Q: The target is a GNAT family acetyltransferase from Lachnospiraceae, or possibly one domain of it: MITDHNLPLNYIKKENLTGSYQGMRFMFTKEEEGLLVYIWPEPYCFEKTEDAKKTAKLFDFSEEGKLAAIDWMNEQYQARKSEWQSAVDY

The starting design is a 94-residue minibinder: SKKEIIREVMSILRKIAEEVESEENVESAAKAIVRLILKYARNDKFLEEYKDEIINELKRKVEKGKDSGLSPENVFNMVYDIILFKMVDYIESQ

A model of the two together, with the target as the first chain:
């Protein structure tokens, strides 16, 4: 599962932070005063992935908001597991 | 084919991730990634074509993010994103 390790808000307030978890790619970005989180299936980066494949949710830009975002990402991973698993089958 | 290129690139990324896992800091992670890109470029047409762009962009991102609490995993995720971006350029050029 995705954890709070290596997701520094001090970096995210300056630059988008991307990563992957078992076929699910994600991006943390600062949107005004909030933490906007995107998820989408591999293998393409955010800029090259169709908008229809992206799911987004806004959280508070705070450690509490980041923890809520991680919980949401793990819920989305489990709920849509076949979607992420098929993304790693190229 | 497109699928073969994607499999090749993802395999390279997994190998880099394994090597970076043992790095203790951002500097050593970045240096290891550069070394691996240059090593793999000897036998990989994608990396041979894009190595300089990938390395230069990684160095720029690491410099911009210094003092922000970055870790070796964050540096790997930077190069991951850069390589996926260039992979599309490579696919489109074939």
């Amino acid at each position: 599962m995705i954890t709070d390790h290596n997701l520094p808000l001090n970096y995210i307030k300056k630059e988008n932070l991307t990563g992957s978890y078992q076929g699910m790619r994600f991006m943390f970005t600062k949107e005004e005063e909030g933490l906007l989180v995107y998820i989408w299936p591999e293998p393409y980066c955010f800029e090259k992935t169709e908008d229809a494949k992206k799911t987004a949710k806004l959280f508070d830009f705070s450690e509490e908001g980041k923890l809520a975002a991680i919980d949401w990402m793990n819920e989305q991973y489990q709920a849509r597991k076949s979607e992420w698993q098929s993304a790693v089958d190229y | 084919s497109k699928k073969e290129i994607i499999r090749e690139v993802m395999s390279i990324l997994r190998k880099i991730a394994e090597e970076v896992e043992s790095e203790e800091n951002v500097e050593s992670a970045a240096k290891a990634i550069v070394r691996l890109i240059l090593k793999y470029a000897r036998n990989d047409k994608f990396l041979e074509e894009y190595k300089d762009e990938i390395i230069n962009e990684l160095k720029r991102k690491v410099e911009k993010g210094k003092d922000s609490g970055l870790s070796p995993e964050n540096v790997f995720n930077m190069v991951y994103d850069i390589i996926l971006f260039k992979m599309v350029d490579y696919i489109e050029s074939q």

Where do they meet?

A: The binder's helix 4 lies across target strand residues Thr18 to Ser20 and Arg25, and the loop from Glu42 to Lys48. The binder loop before that helix meets target Asn6, Tyr11 and Lys14, while helix 1 reaches target Tyr44 and Tyr90. All structures and effects on binding here are computed predictions, not measurements.

Q: Each trial mutates the incumbent, the best binder so far. Does p.Arg7Gln reduce its hold on the target?

A: Yes, the predicted hold is reduced. Arg7, in helix 1, only grazes target Tyr90, whereas glutamine hydrogen-bonds to that residue's backbone. The contacts don't explain the loss.

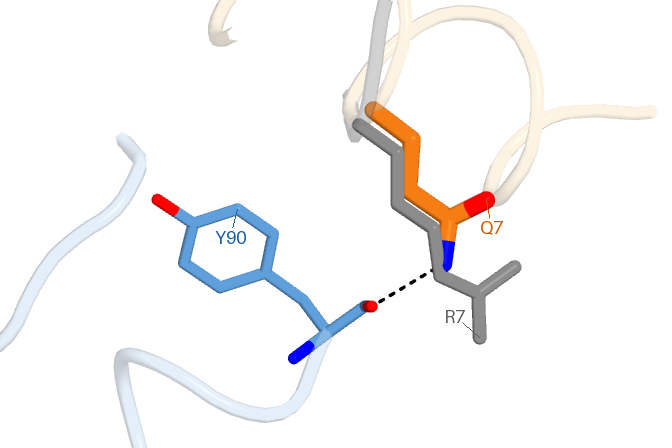
The p.Arg7Gln site beside target Tyr90, with the old side chain gray, the new one orange and target residues blue. Only one of the repeated predictions is pictured each time, with dashes for its possible hydrogen bonds; some don't hold up in repeat predictions, and the text doesn't count them.

Q: Would p.Asp81Leu tighten or loosen the grip?

A: Loosen it greatly, the prediction says. Asp81, in helix 4, rests on target Thr18 and forms a salt bridge with target Arg25, though it sits near the like-charged target Glu47. With leucine, no reliable binding arrangement emerges. Pairing with the arginine probably matters more than escaping that repulsion.

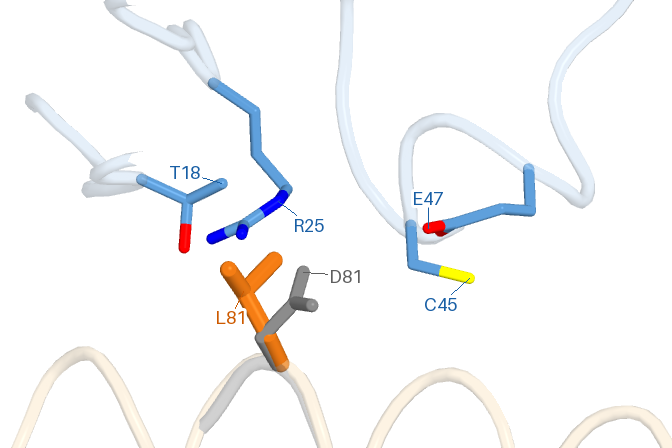
The p.Asp81Leu variant laid onto the earlier pose, with target Thr18, Arg25, Cys45 and Glu47.

Q: Judge p.Glu73Asp with p.Phe85Val: does binding drop?

A: Yes, predicted binding drops. Both helix 4 side chains shrink. Position 73 gives up its hydrogen bond and packing with target Asn6, and valine hardly reaches the surface of target Cys45, Glu47 and Lys48 that phenylalanine covers. Either loss could be responsible.

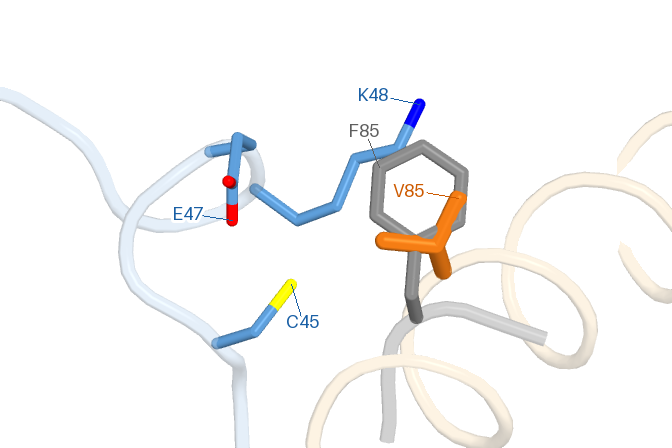
The p.Phe85Val site with target Cys45, Glu47 and Lys48.

Q: Does p.Ser68Asp with p.Glu73Ile bind more tightly than the incumbent?

A: No, computed binding is weaker. In the binder's loop, Asp68 replaces serine's hydrogen bond to target Lys14 with a salt bridge and adds packing on target Asn10. Ile73 still lies against target Asn6 but cannot hydrogen-bond to it. This trial alone cannot separate their effects.

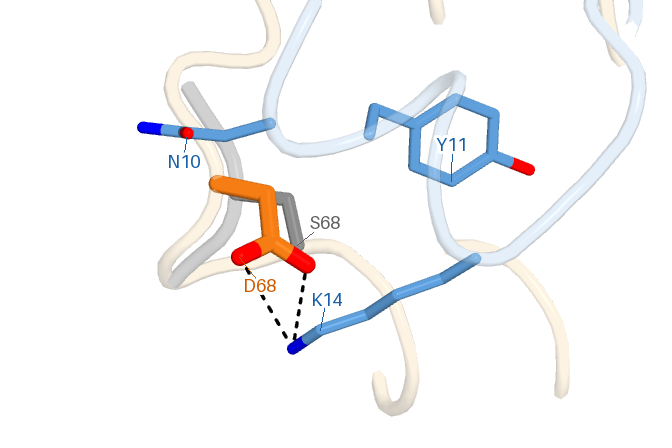
The p.Ser68Asp site with target Asn10, Tyr11 and Lys14.

Q: Do p.Leu70Asn and p.Val88Leu together weaken the hold?

A: Yes, the modelled hold is much weaker. Loop position 70 still touches target Tyr11, and position 88, in helix 4, still meets target Tyr44 and Lys48. Elsewhere, binder Lys2 and Ser71 lose hydrogen bonds while others form at target Tyr11. Asparagine may cover that ring poorly, or the larger leucine may shift the helix.

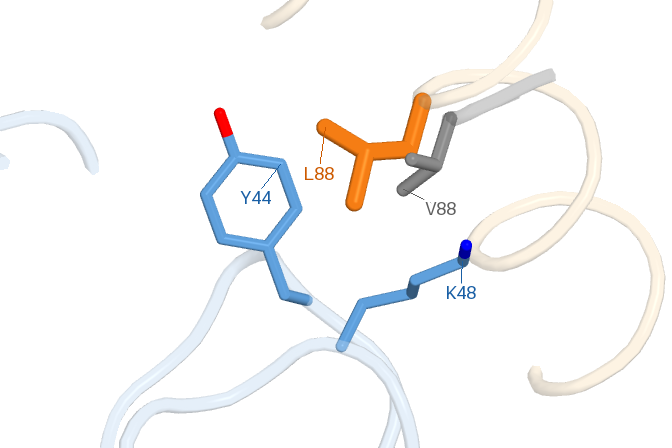
The p.Val88Leu site with target Tyr44 and Lys48.

Q: Would p.Leu70Gln with p.Tyr80Leu tighten or loosen the grip?

A: It is expected to loosen sharply. Tyr80, in helix 4, hydrogen-bonds to target Ser20 and Glu42 and leans on target Arg25. Leucine has no hydroxyl and scarcely reaches this patch. Gln70 stays against target Tyr11, but its added polarity may contribute to the loss.

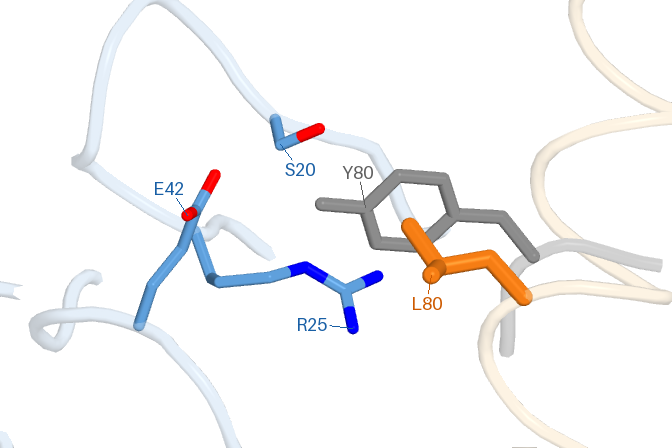
The p.Tyr80Leu site with target Ser20, Arg25 and Glu42.

Q: Judge p.Lys3Arg with p.Asn77Leu: does binding fall?

A: Yes, it falls steeply in the prediction. Position 3, in helix 1, only brushes the target with either residue. In helix 4, Asn77 sits on target Thr18 and Gly19, while leucine keeps just Gly19. A greasy side chain may suit this strand poorly, though the mutation is not tested alone.

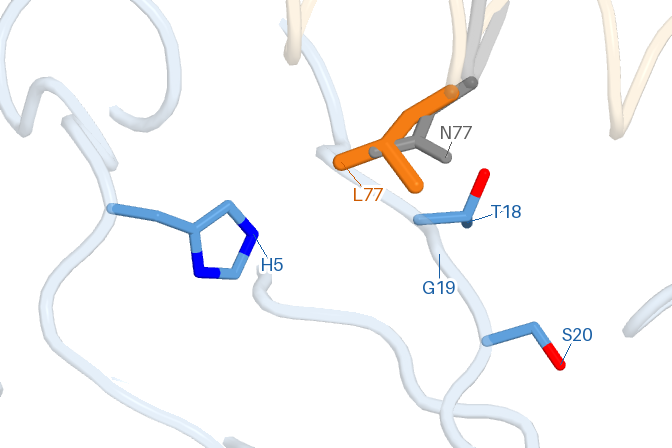
The p.Asn77Leu site with target His5, Thr18, Gly19 and Ser20.

Q: Does p.Ser68Asn with p.Asp81Leu bind more tightly than the incumbent?

A: No, predicted binding is far weaker, and the binder cannot be placed with confidence. Leucine again removes the charge facing target Arg25. That mutation is very costly by itself, so little can be learned about asparagine beside target Lys14.

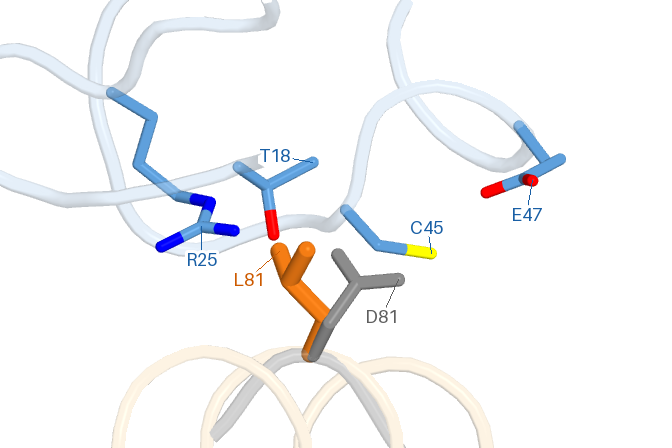
The p.Asp81Leu site of this double variant, laid onto the earlier pose, with target Thr18, Arg25, Cys45 and Glu47.

Q: Does p.Glu73Ile alone reduce the hold?

A: No, the predicted hold becomes firmer, and this variant is the new incumbent. Isoleucine gives up the hydrogen bond to target Asn6 but keeps the packing, and binder Met10 gains contact with target Pro43. Nonpolar cover may serve better here than a flexible, charged side chain. This also points to p.Ser68Asp as the liability in the earlier pair, despite its salt bridge.

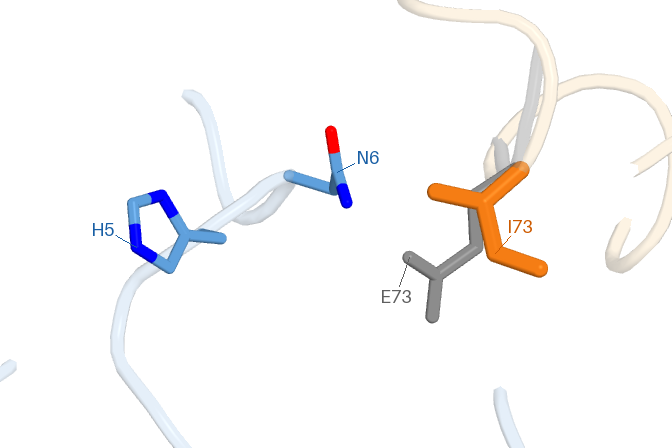
The p.Glu73Ile site with target His5 and Asn6.

Q: Would p.Arg14Ile with p.Leu70Phe tighten or loosen the grip?

A: Loosen it considerably, by the computation. Binder position 14, in helix 1, has no lasting target contact either way, and phenylalanine meets target Tyr11 as leucine does. The contacts leave the loss unexplained.

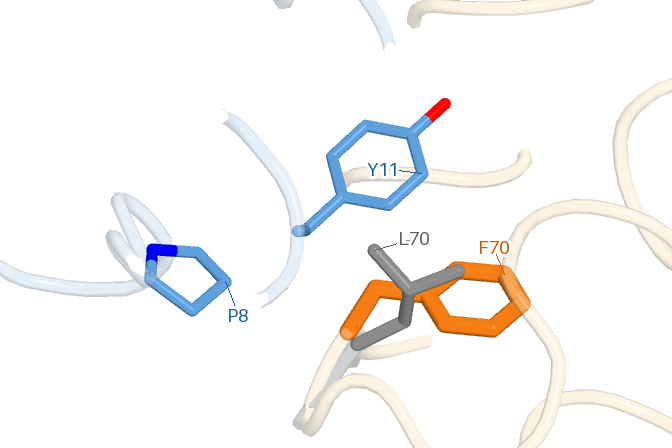
The p.Leu70Phe site with target Pro8 and Tyr11.

Q: Judge p.Lys2Pro with p.Phe85Glu: does binding drop?

A: Yes, modelled binding drops a long way. Proline loses what is now only a faint touch between helix 1 and target Tyr44. Glu85 abandons the ring's broad packing, just skimming target Cys45, and may be repelled by target Glu47. That seems the likelier cause, but it is not isolated.

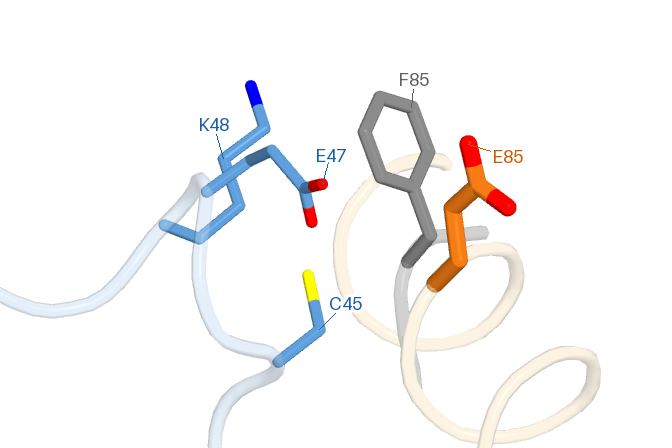
The p.Phe85Glu site with target Cys45, Glu47 and Lys48.

Q: Does p.Met78Gly with p.Asp89Ser bind more tightly than the incumbent?

A: No, it is predicted to bind far more weakly. Helix 4 loses both Met78's packing on target Tyr11 and Asp89's salt bridge with target Lys48. Glycine also tends to destabilize helices, so several causes are plausible.

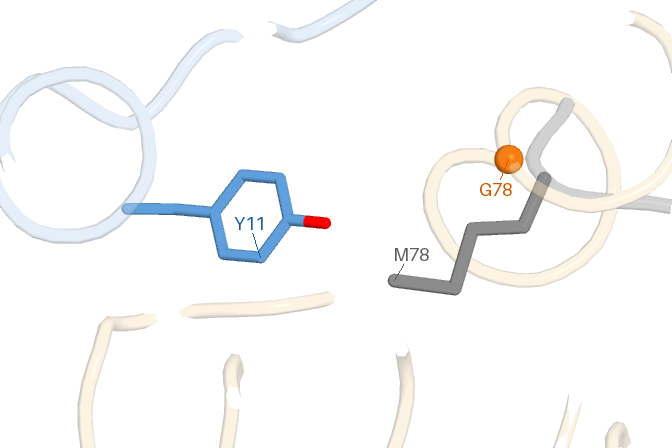
The p.Met78Gly site with target Tyr11.

Q: Do p.Ser71Thr and p.Asn77His together lessen the hold?

A: No, the computed hold strengthens, and both are carried forward in the new incumbent. In the loop, threonine keeps serine's hydrogen bond to target Asn6 and adds packing. Asn77 rests only on target Gly19 in the outgoing design, whereas histidine spans target Thr18 and Gly19 and hydrogen-bonds to the backbone of target Ser20.

Nearby, binder Tyr80 trades its bonds to target Ser20 and Glu42 for one to the backbone of target Pro43. Binder Asp81 gains a hydrogen bond to target Thr18 and no longer sits close to target Glu47. Slightly larger, still polar side chains appear to fit well, though neither mutation can take sole credit.

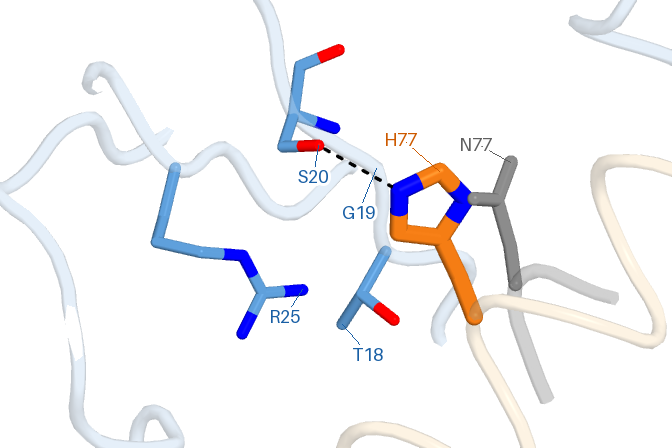
The p.Asn77His site with target Thr18, Gly19, Ser20 and Arg25.

Q: Would p.Gly69Leu with p.Leu70Tyr tighten or loosen the grip?

A: The prediction is a looser grip. Leu69 only grazes target Pro8 and Asn10, and Tyr70 takes over leucine's contact with target Tyr11. The added bulk gains little, and the loop may need glycine's backbone freedom.

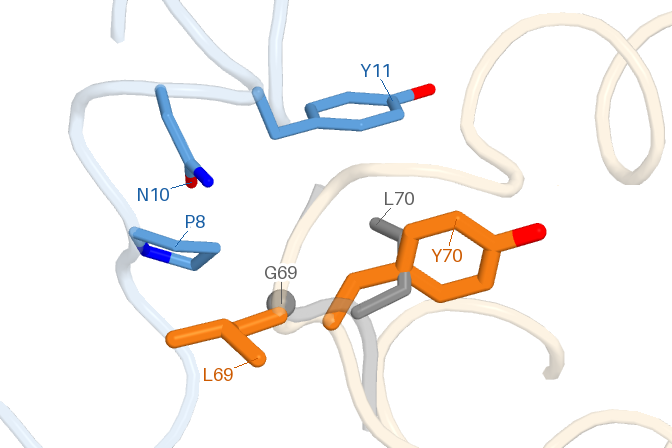
The p.Gly69Leu and p.Leu70Tyr sites with target Pro8, Asn10 and Tyr11.

Q: Judge p.Asn74Gly: does binding decline?

A: Yes, predicted binding declines sharply. Asn74, early in helix 4, packs against target Asn6 and hydrogen-bonds to its backbone. Glycine does neither, and binder Tyr80 and Asp81 also lose contacts. The asparagine probably helps seat the whole helix.

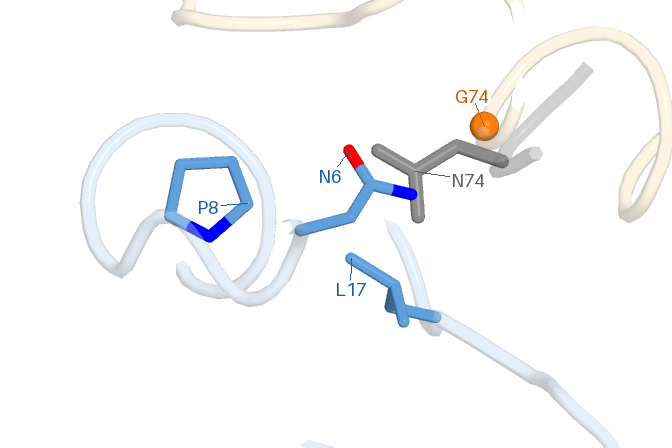
The p.Asn74Gly site with target Asn6, Pro8 and Leu17.

Q: Does p.Leu70Gln with p.Asp81Arg bind more tightly than the incumbent?

A: No, binding is expected to be much weaker, and no dependable complex emerges. Arginine puts a positive charge where aspartate pairs with target Arg25. That fits the earlier inference that position 81 needs its acid, although glutamine replacing leucine at target Tyr11 may also hurt.

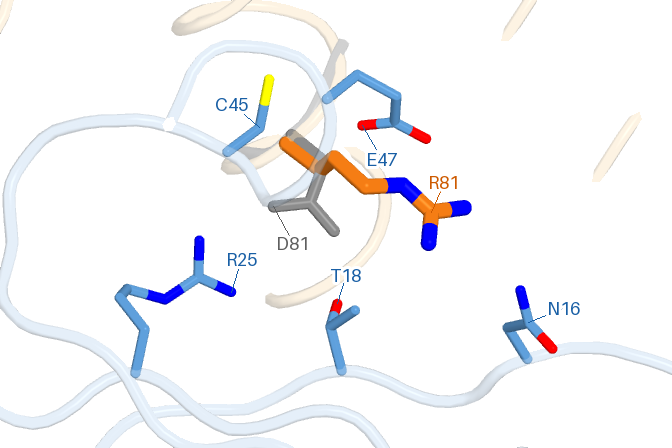
The p.Asp81Arg site, with the variant laid onto the earlier pose, beside target Asn16, Thr18, Arg25, Cys45 and Glu47.

Q: Does p.Ile6Tyr reduce the hold?

A: Yes, the modelled hold is reduced. In helix 1, isoleucine touches target Tyr90, and tyrosine reaches target Pro43 as well. However, binder Met10 loses its packing on both, suggesting that the ring displaces a useful neighbor.

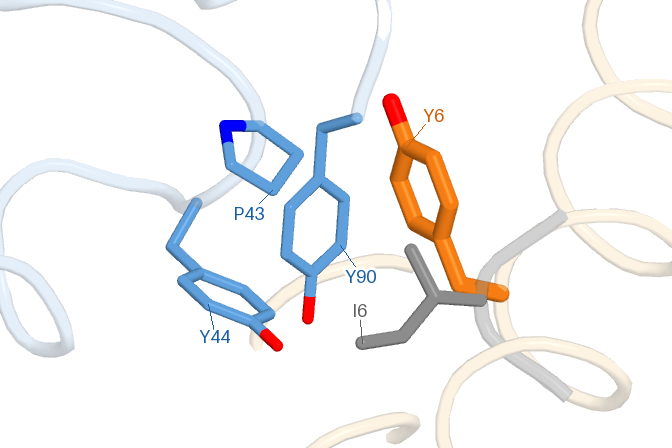
The p.Ile6Tyr site with target Pro43, Tyr44 and Tyr90.

Q: Would p.Asn74Lys with p.Phe85Gln tighten or loosen the grip?

A: Loosen it greatly, according to the prediction, which finds no trustworthy placement. The pair removes the amide that bonds to target Asn6 and the ring that covers target Cys45, Glu47 and Lys48. Either loss might suffice.

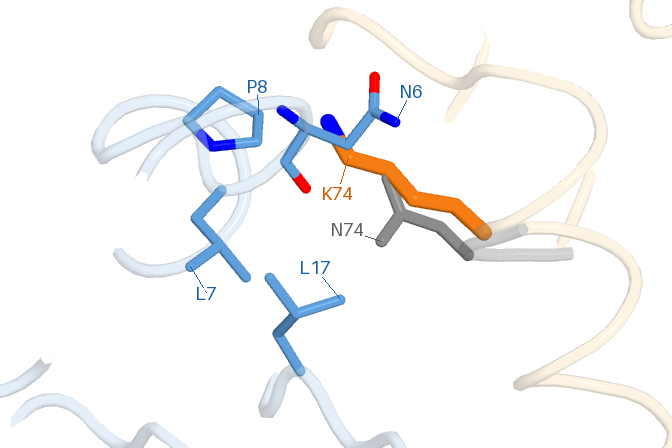
The p.Asn74Lys site with target Asn6, Leu7, Pro8 and Leu17.

Q: Which design is best overall?

A: The one carrying p.Ser71Thr, p.Glu73Ile and p.Asn77His. Its interface is confidently modelled, and its predicted binding is far better than the starting design's. Its sequence is: SKKEIIREVMSILRKIAEEVESEENVESAAKAIVRLILKYARNDKFLEEYKDEIINELKRKVEKGKDSGLTPINVFHMVYDIILFKMVDYIESQ

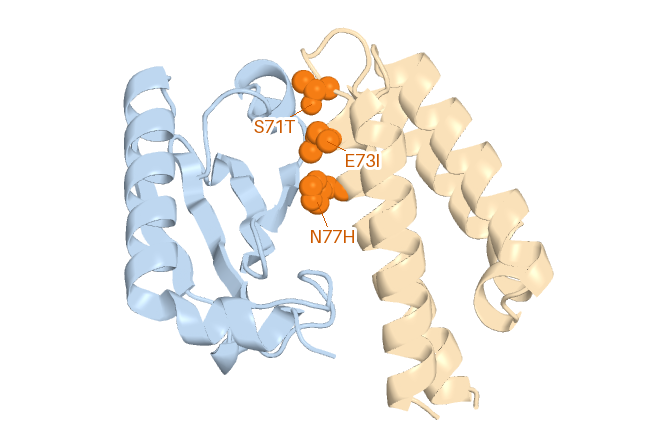
The final complex, with the target pale blue, the binder pale orange and side chains that differ from the start as orange spheres.

Q: What does this target want from a binder?

A: The predictions favor an interface carried by helix 4 and the loop before it. Single mutations give the clearest evidence: an acid at binder position 81 facing target Arg25, an asparagine at 74 bonding to the backbone of target Asn6, and nonpolar isoleucine at 73 beside it. Thr71 and His77 are favored as a pair, combining packing with hydrogen bonds.

On evidence from combined mutations, the predictions also favor aromatic rings at binder positions 80 and 85, nonpolar Leu70 and Met78 against target Tyr11, and Asp89 opposite target Lys48. In helix 1, they favor keeping Ile6 and Arg7 by target Tyr90.

They argue against removing or reversing the charge at 81, glycine at helix 4 contacts, an acid at 68, and extra bulk at 6 or in loop positions 69 and 70. A new hydrogen bond or salt bridge does not by itself ensure better predicted binding.